Engineer: The target is an SRPBCC family protein from Agromyces: MTSDHHTAGGSRAVLVGSFELPLSRREAFRLFSARGEELWVPGWVPRFFVAGADDLEVGTVWQTSGDDGRPTTWVVLDCEAGVSARYARVAEGWTAGTVTVELADLADRCLVRVAYDLTALTTDAAADLDRFADGYADYLGEWRTTILDHLASGGAMPDPV

The starting design is a 91-residue minibinder: SEEEEIREELEELLEEFLEIIDELLKEDDLTDEQRKALHKLYSSITYLLWFIVYDDFNDPEKIEELSEEIEEQMEELIEEFEEDEEEEEEQ

Folding the sequences together gives this model.
Amino acid sequence: MTSDHHTAGGSRAVLVGSFELPLSRREAFRLFSARGEELWVPGWVPRFFVAGADDLEVGTVWQTSGDDGRPTTWVVLDCEAGVSARYARVAEGWTAGTVTVELADLADRCLVRVAYDLTALTTDAAADLDRFADGYADYLGEWRTTILDHLASGGAMPDPV
Amino acid sequence: SEEEEIREELEELLEEFLEIIDELLKEDDLTDEQRKALHKLYSSITYLLWFIVYDDFNDPEKIEELSEEIEEQMEELIEEFEEDEEEEEEQ
Repeated sequence: MTSDHHTAGGSRAVLVGSFELPLSRREAFRLFSARGEELWVPGWVPRFFVAGADDLEVGTVWQTSGDDGRPTTWVVLDCEAGVSARYARVAEGWTAGTVTVELADLADRCLVRVAYDLTALTTDAAADLDRFADGYADYLGEWRTTILDHLASGGAMPDPV
Repeated sequence: SEEEEIREELEELLEEFLEIIDELLKEDDLTDEQRKALHKLYSSITYLLWFIVYDDFNDPEKIEELSEEIEEQMEELIEEFEEDEEEEEEQ
């Protein structure tokens, strides 16, 4: 078997988790947009390439640096304000796929469901993706904790949608 | 209807479990394994809650699967806290 033209180089992980927030879906939605994540995600600095870009408009592109400084390109693939957003996520030379966030109201709170569907592009990335999968519930638990700490401290909130 | 009442009762029970988990997550002295077990259980319960609220009990095999995972995770959680209690008694 020759390896150069059709060798599978990685694996795919589909990871789904969820948590509650003490917010309505309309209040919480923008926390999961590019500009809203600046409020609570440490080190999240989205770079937009078109002046005045709307971070909820389908087709909008931004780039971030990952934990290891790897450029990660994001594209809005689908958005229903207050309900769901789906983003393409491409970490250069490493992983590619989508991130989907869905929200639903429960009385005085909302459920947030987050799905990462990623394909590793190299063998090393596949090992990294396996570790991410193993800790995915912890990863989302830390999202929730960070958001709750932000709320408790009176941190700035994006406008409801 | 009787089905709607059962769904509402299950929803309330799941929310009570989430409140208990939230109180446990506030403990300063959780071990890494205890915190991991709590996050796993929390994630599983909220995922089941999603199906109850939005899938209208239309996939009973999936609901049964999620319930079994939750039971296993509750057993795991109890074991993690019993191990911590045993270590404290030995000191």

How does it sit?

Analyst: All structures and binding effects here are computed predictions, not measurements. The binder's second helix supplies most of the interface. Its Lys36, His39 and Tyr42 meet a target helix bearing Asp138 and Arg144. Its Thr46 and Tyr47 lie along the target strand around Ser18, and its Trp50 covers neighbouring strands. From the binder's first helix, Glu15 and Asp22 form salt bridges with target Arg109 and Arg144, respectively.

Engineer: The first trial is K36H/S43N/L77V. Binder Lys36 rests against target Asp138, Ser43 grazes target Gly17, Ser18 and Ala137, and Leu77 has no lasting target contact. Is the effect on affinity enhancing, neutral or detrimental?

Analyst: Enhancing, by prediction, so this becomes the best design so far. His36 adds a hydrogen bond to Asp138, Asn43 settles against Gly17, and Val77 stays out of contact. Either interface replacement could explain the gain.

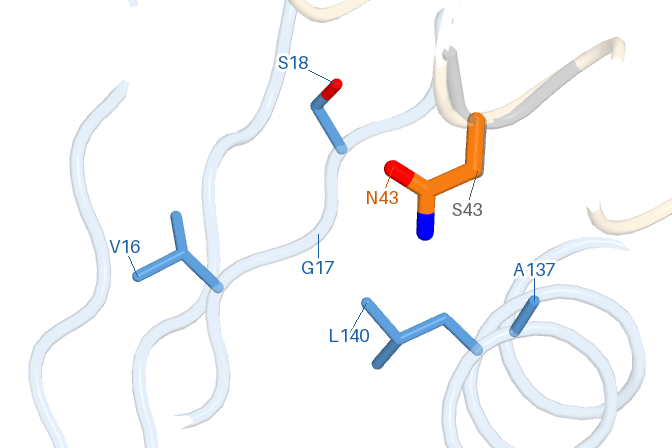
S43N near target Gly17, Ser18 and Ala137, with the old side chain gray, the new one orange and target residues blue. The close-ups each come from a single predicted structure, whose polar contacts are dashed; the text counts only contacts that most of the models share.

Engineer: Binder Asn43 touches target Gly17, Tyr47 meets target Val16 and Ser18, and Tyr54 meets target Leu103 and Ala104. Does N43S/Y47F/Y54W reduce the hold?

Analyst: Yes, the predicted hold is greatly reduced, and the variant is dropped. No reliable pose emerges, so contacts cannot show which replacement is responsible.

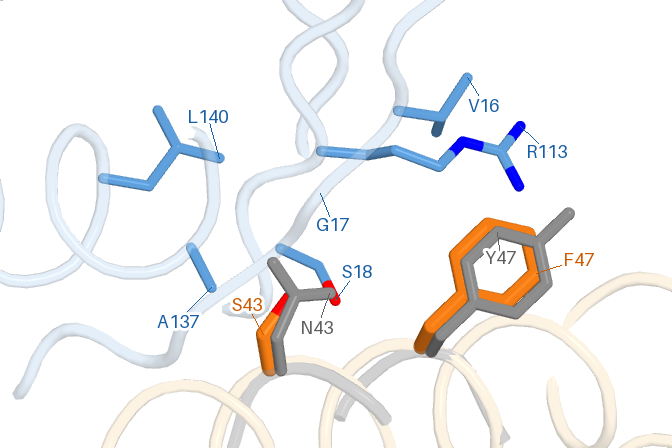
Y47F and N43S, overlaid on the earlier pose, near target Val16, Gly17 and Ser18.

Engineer: Binder Glu15 pairs with target Arg109 close to negative Glu20, Tyr47 contacts target Val16 and Ser18, and Asp55 pairs with target Arg113. Rate E15Q/Y47T/D55A as positive, negative or null.

Analyst: Null for predicted affinity, so none is kept. Gln15 hydrogen-bonds to Glu20, and Thr47 retains the backbone bond to Ser18, but both salt bridges go. Relief of repulsion may offset those losses.

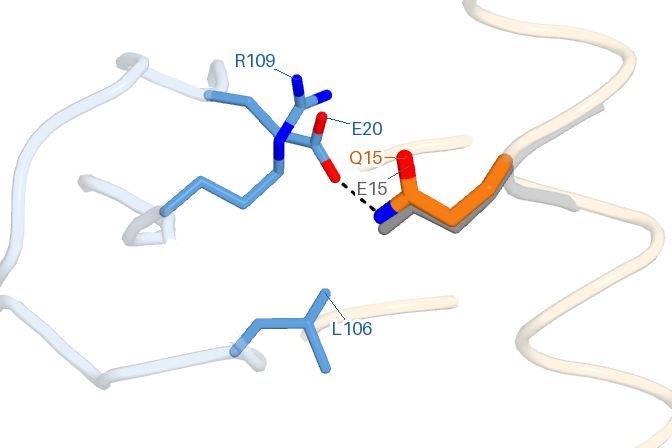
E15Q beside target Glu20, Leu106 and Arg109.

Engineer: How would binding shift with H36Y/T46N? Binder His36 hydrogen-bonds to target Asp138, while Thr46 bonds to target Ser18 and touches Phe19.

Analyst: It is predicted to weaken sharply, and the best design so far stands. The binder cannot be placed with confidence. Both side chains grow, so crowding is possible, but there are no contacts to confirm it.

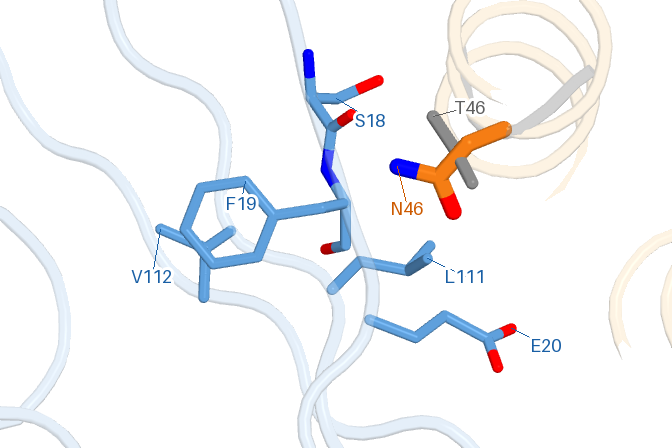
T46N, overlaid on the earlier pose, near target Ser18, Phe19 and Leu111.

Engineer: Classify H39N/Y47Q. Binder His39 lies against target Ala137, Asp138 and Gly141, and Tyr47 still meets target Val16 and Ser18.

Analyst: Enhancing for computed affinity, and both replacements carry forward. Asn39 leaves Gly141 but preserves a hydrogen bond to Asp138. Gln47 leaves Val16 but keeps the backbone bond to Ser18. Neither position seems to need a ring, though the contacts do not explain the gain.

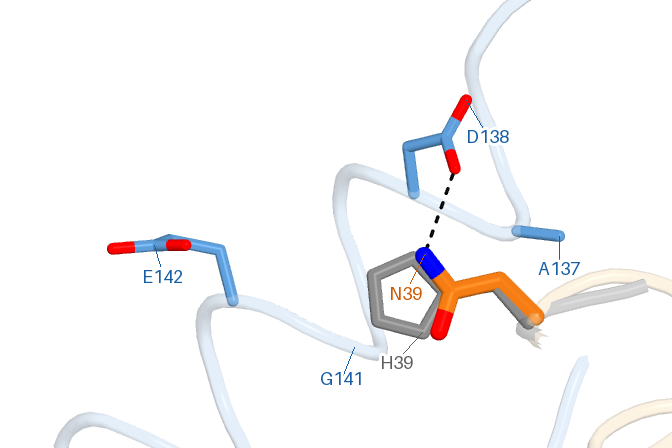
H39N beside target Ala137, Asp138 and Gly141.

Engineer: Does H36M/T46N/F51D loosen the hold? Binder His36 and Thr46 hydrogen-bond to target Asp138 and Ser18, respectively, and Phe51 has no stable target partner.

Analyst: Yes, the modelled hold is far weaker, so all are discarded. Met36 touches Asp138 without a hydrogen bond, Asn46 bonds to target Ser18 and the Phe19 backbone, and Asp51 grazes target Arg113. Both trials with Asn46 fare badly, but both also remove His36, so the causes remain entangled.

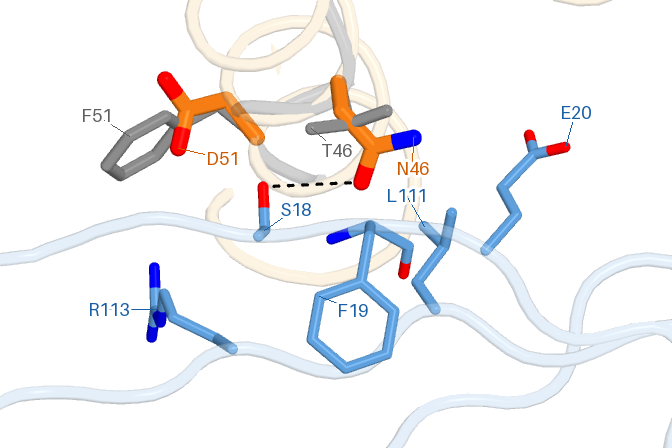
T46N and F51D near target Ser18, Phe19 and Arg113.

Engineer: Binder Arg35 only brushes target Asp138, as Lys40 does target Ala137. How does R35A/K40E rate?

Analyst: Null for expected affinity, and it is not adopted. Ala35 remains marginal, while Glu40 rests on Ala137. Charge at these peripheral positions seems to matter little.

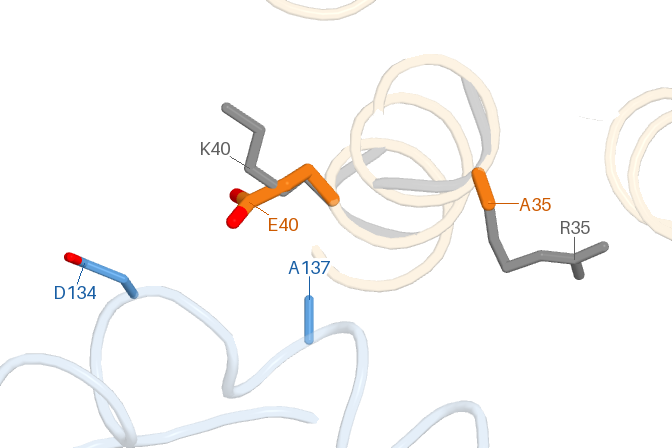
K40E and R35A near target Asp134 and Ala137.

Engineer: Binder Asp22 pairs with target Arg144, and Asn39 hydrogen-bonds to target Asp138. What would D22S/N39R do to binding?

Analyst: It is expected to weaken it, so neither stays. Ser22 hardly reaches Arg144. Arg39 gains a salt bridge with target Glu142 but loses the Asp138 bond, and hydrogen bonds to target Ser18 and Glu20 disappear further along. The long arginine may displace the helix, or the lost Asp22 bridge may be the cost.

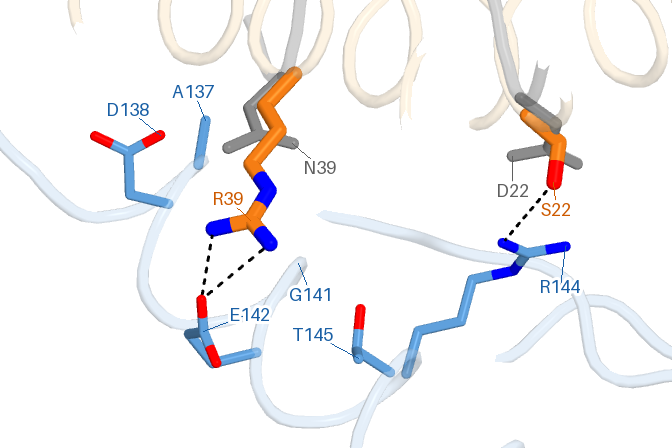
N39R and D22S near target Asp138, Glu142 and Arg144.

Engineer: Classify E15Q/N39H/N43M. Binder Glu15 sits by target Glu20 and Arg109, Asn39 bonds to target Asp138, and Asn43 bonds to the target's Ser18 backbone.

Analyst: Neutral in the predictions, leaving the best design so far unchanged. Gln15 hydrogen-bonds to Glu20 and Arg109, and His39 keeps the Asp138 bond. Met43 lies against target Gly17 and Ala137 but gives up the backbone bond. Small gains and losses may cancel.

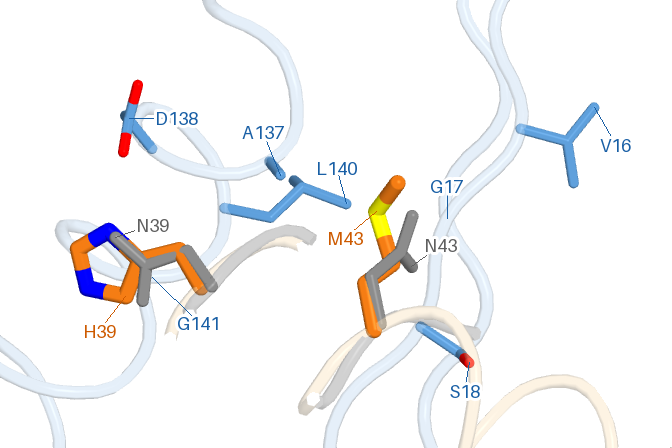
N43M and N39H near target Gly17, Ala137 and Asp138.

Engineer: Binder Leu18 touches target Glu20, and Phe51 has no steady partner. Binder Tyr42 lies against target Phe19 and Arg144, hydrogen-bonding to Arg144 and the Glu20 backbone. Does L18A/Y42L/F51Y reduce the hold?

Analyst: Yes, the computed hold drops, and the variant is set aside. None of the new residues stays in contact with the target. Losing Tyr42 is the likeliest cause, since leucine lacks the reach and hydroxyl that link the target's strand and helix, though this trial does not isolate it.

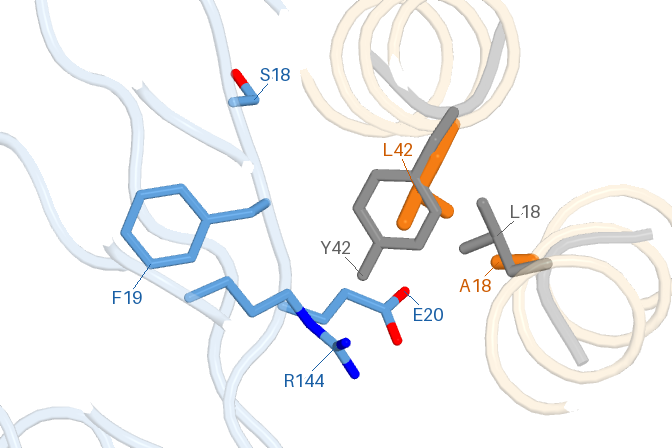
Y42L and L18A near target Phe19, Glu20 and Arg144.

Engineer: Rate H36A/W50E. Binder His36 bonds to target Asp138, and Trp50 spans target Glu102 to Ala104 and Leu111 to Arg113.

Analyst: Strongly negative for predicted affinity, so neither is kept. Ala36 scarcely meets Asp138. Glu50 forms a salt bridge with Arg113 and touches Leu111, but leaves the rest of the patch. A charge pair probably cannot replace a broad ring there, and the lost His36 bond may add to the cost.

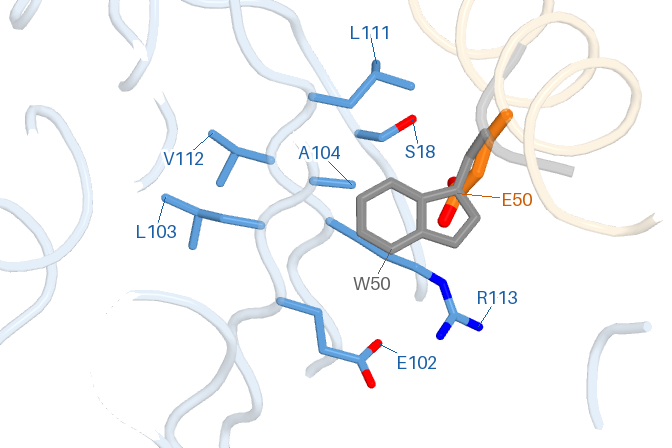
W50E beside target Ala104, Leu111 and Arg113.

Engineer: How would binding shift with E15K/Y54D? Binder Glu15 pairs with target Arg109 near Glu20, and Tyr54 rests on target Ala104.

Analyst: It is predicted to stay about level, and the best design so far remains. Lys15 leans on target Leu106, while Asp54 falls out of contact. Neither the old salt bridge nor the ring appears essential.

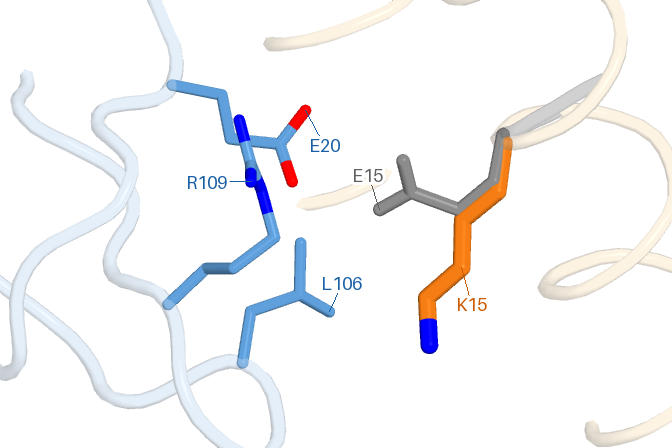
E15K beside target Glu20, Leu106 and Arg109.

Engineer: Classify T46A/W50F/E80T. Binder Thr46 hydrogen-bonds to target Ser18, Trp50 covers the target patch around Ala104 and Leu111, and Glu80 makes no lasting target contact.

Analyst: Enhancing for modelled affinity, making this the best design so far. Ala46 touches Ser18 without hydrogen bonds, Phe50 reaches the same residues as tryptophan did, and Thr80 stays clear. Binder Gln47 loses its backbone bond but now rests on target Val16 and Gly17. Smaller side chains may let the helix seat better, though no single replacement can take credit.

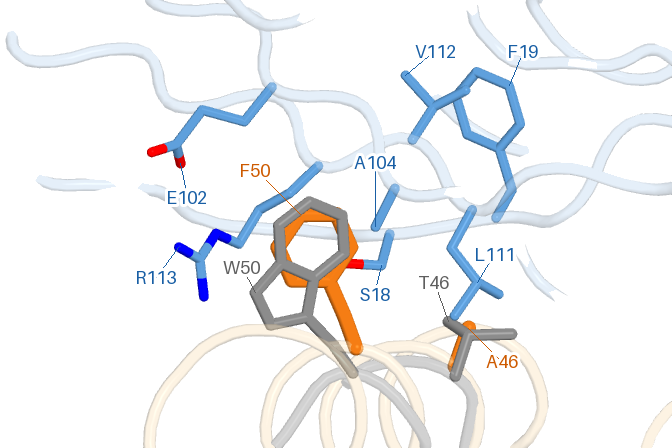
W50F and T46A near target Ser18, Ala104 and Leu111.

Engineer: Binder Glu15 now touches target Leu106, still near Glu20. Binder Asp29, in a loop, and Phe51 lack steady target contacts. Does E15Q/D29G/F51I weaken the hold?

Analyst: No, the predicted hold is about the same, and nothing carries forward. Gln15 hydrogen-bonds to Glu20, Gly29 stays uninvolved, and Ile51 brushes target Arg113. Repulsion at position 15 seems a minor burden, since no trial removing it brings a gain.

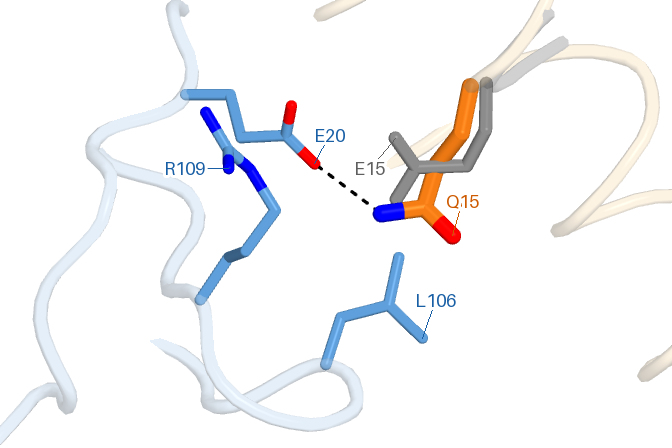
E15Q near target Glu20, Leu106 and Arg109.

Engineer: Rate Y42I/F50W. Binder Tyr42 links target Phe19, Glu20 and Arg144, while Phe50 covers the target strands around Ala104 and Leu111.

Analyst: Strongly negative for computed affinity, so both are dropped. Ile42 keeps only Phe19 and loses the hydrogen bonds, whereas Trp50 reaches the whole patch. Since earlier designs accommodate tryptophan, losing Tyr42 is the likelier cause, although the larger ring may contribute.

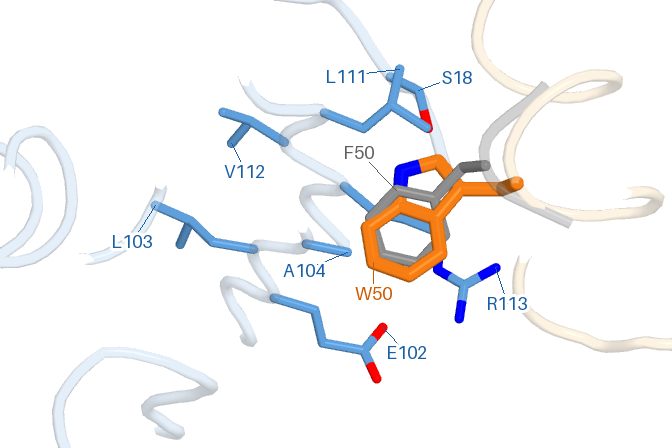
F50W beside target Ala104, Leu111 and Arg113.

Engineer: Binder Glu11 grazes target Leu106, Asn43 bonds to the target's Ser18 backbone, and Ala46 sits against that same serine. How would binding respond to E11L/N43Q/A46D?

Analyst: It is predicted to weaken greatly, and the variant is discarded. With no dependable pose, any reason is tentative. Asp46 may force a charge against the strand near target Glu20, and Gln43 may be too long for the backbone bond.

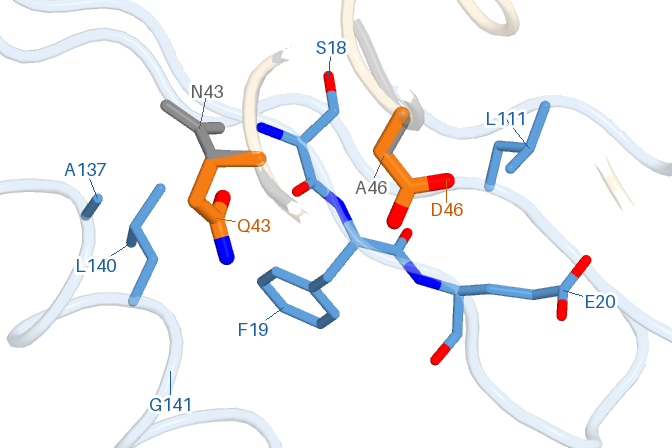
N43Q and A46D, overlaid on the earlier pose, near target Ser18, Phe19 and Glu20.

Engineer: Neither Phe17 nor Phe51 of the binder touches the target consistently. Classify F17M/F51I.

Analyst: Neutral for predicted affinity, so neither is adopted. Met17 makes no lasting contact, and Ile51 only skims target Arg113. Both probably contribute too little to the interface to matter.

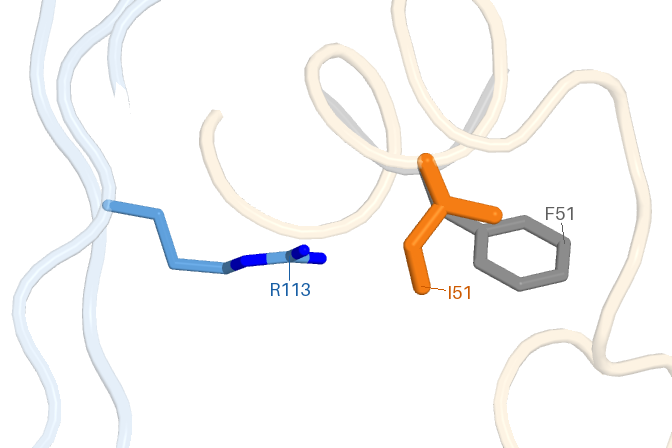
F51I beside target Arg113.

Engineer: Which design is best overall?

Analyst: The one combining K36H/S43N/L77V, H39N/Y47Q and T46A/W50F/E80T. It is predicted to bind far better than the start, with a confidently modelled interface. Its sequence is: SEEEEIREELEELLEEFLEIIDELLKEDDLTDEQRHALNKLYNSIAQLLFFIVYDDFNDPEKIEELSEEIEEQMEEVIETFEEDEEEEEEQ

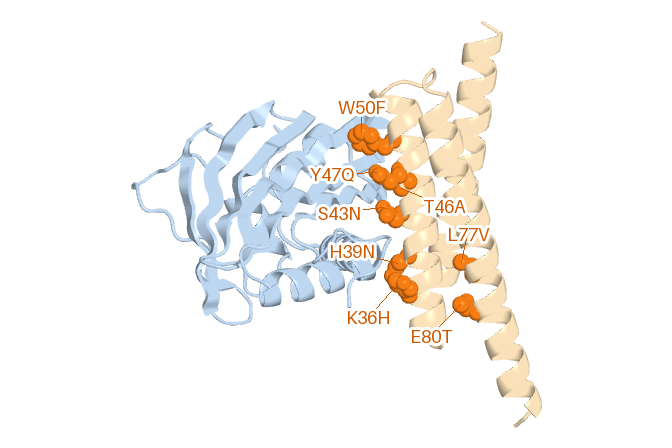
The final complex, with the target pale blue, the binder pale orange and side chains that differ from the start as orange spheres.

Engineer: What does this target want from a binder?

Analyst: The predictions favor a helix with two aromatic anchors. Binder Tyr42 offers a ring to target Phe19 and hydrogen bonds to Arg144 and the Glu20 backbone. Binder Phe50 covers the target strands around Ala104 and Leu111, as tryptophan also can. Between the anchors, position 46 appears to suit a small, uncharged residue against target Ser18.

Polar side chains support that core. Binder His36 and Asn39 hydrogen-bond to target Asp138, Asn43 bonds to the target's Ser18 backbone, Gln47 lies along the same strand, and Asp22 pairs with target Arg144. Binder positions 15, 35, 40 and 51 look more tolerant.

Because the replacements come in groups, these preferences are inferences. The predictions argue against aliphatic residues at 42, asparagine or aspartate at 46, glutamate at 50, and giving up His36. They also disfavor buying a new salt bridge at the expense of existing packing and hydrogen bonds.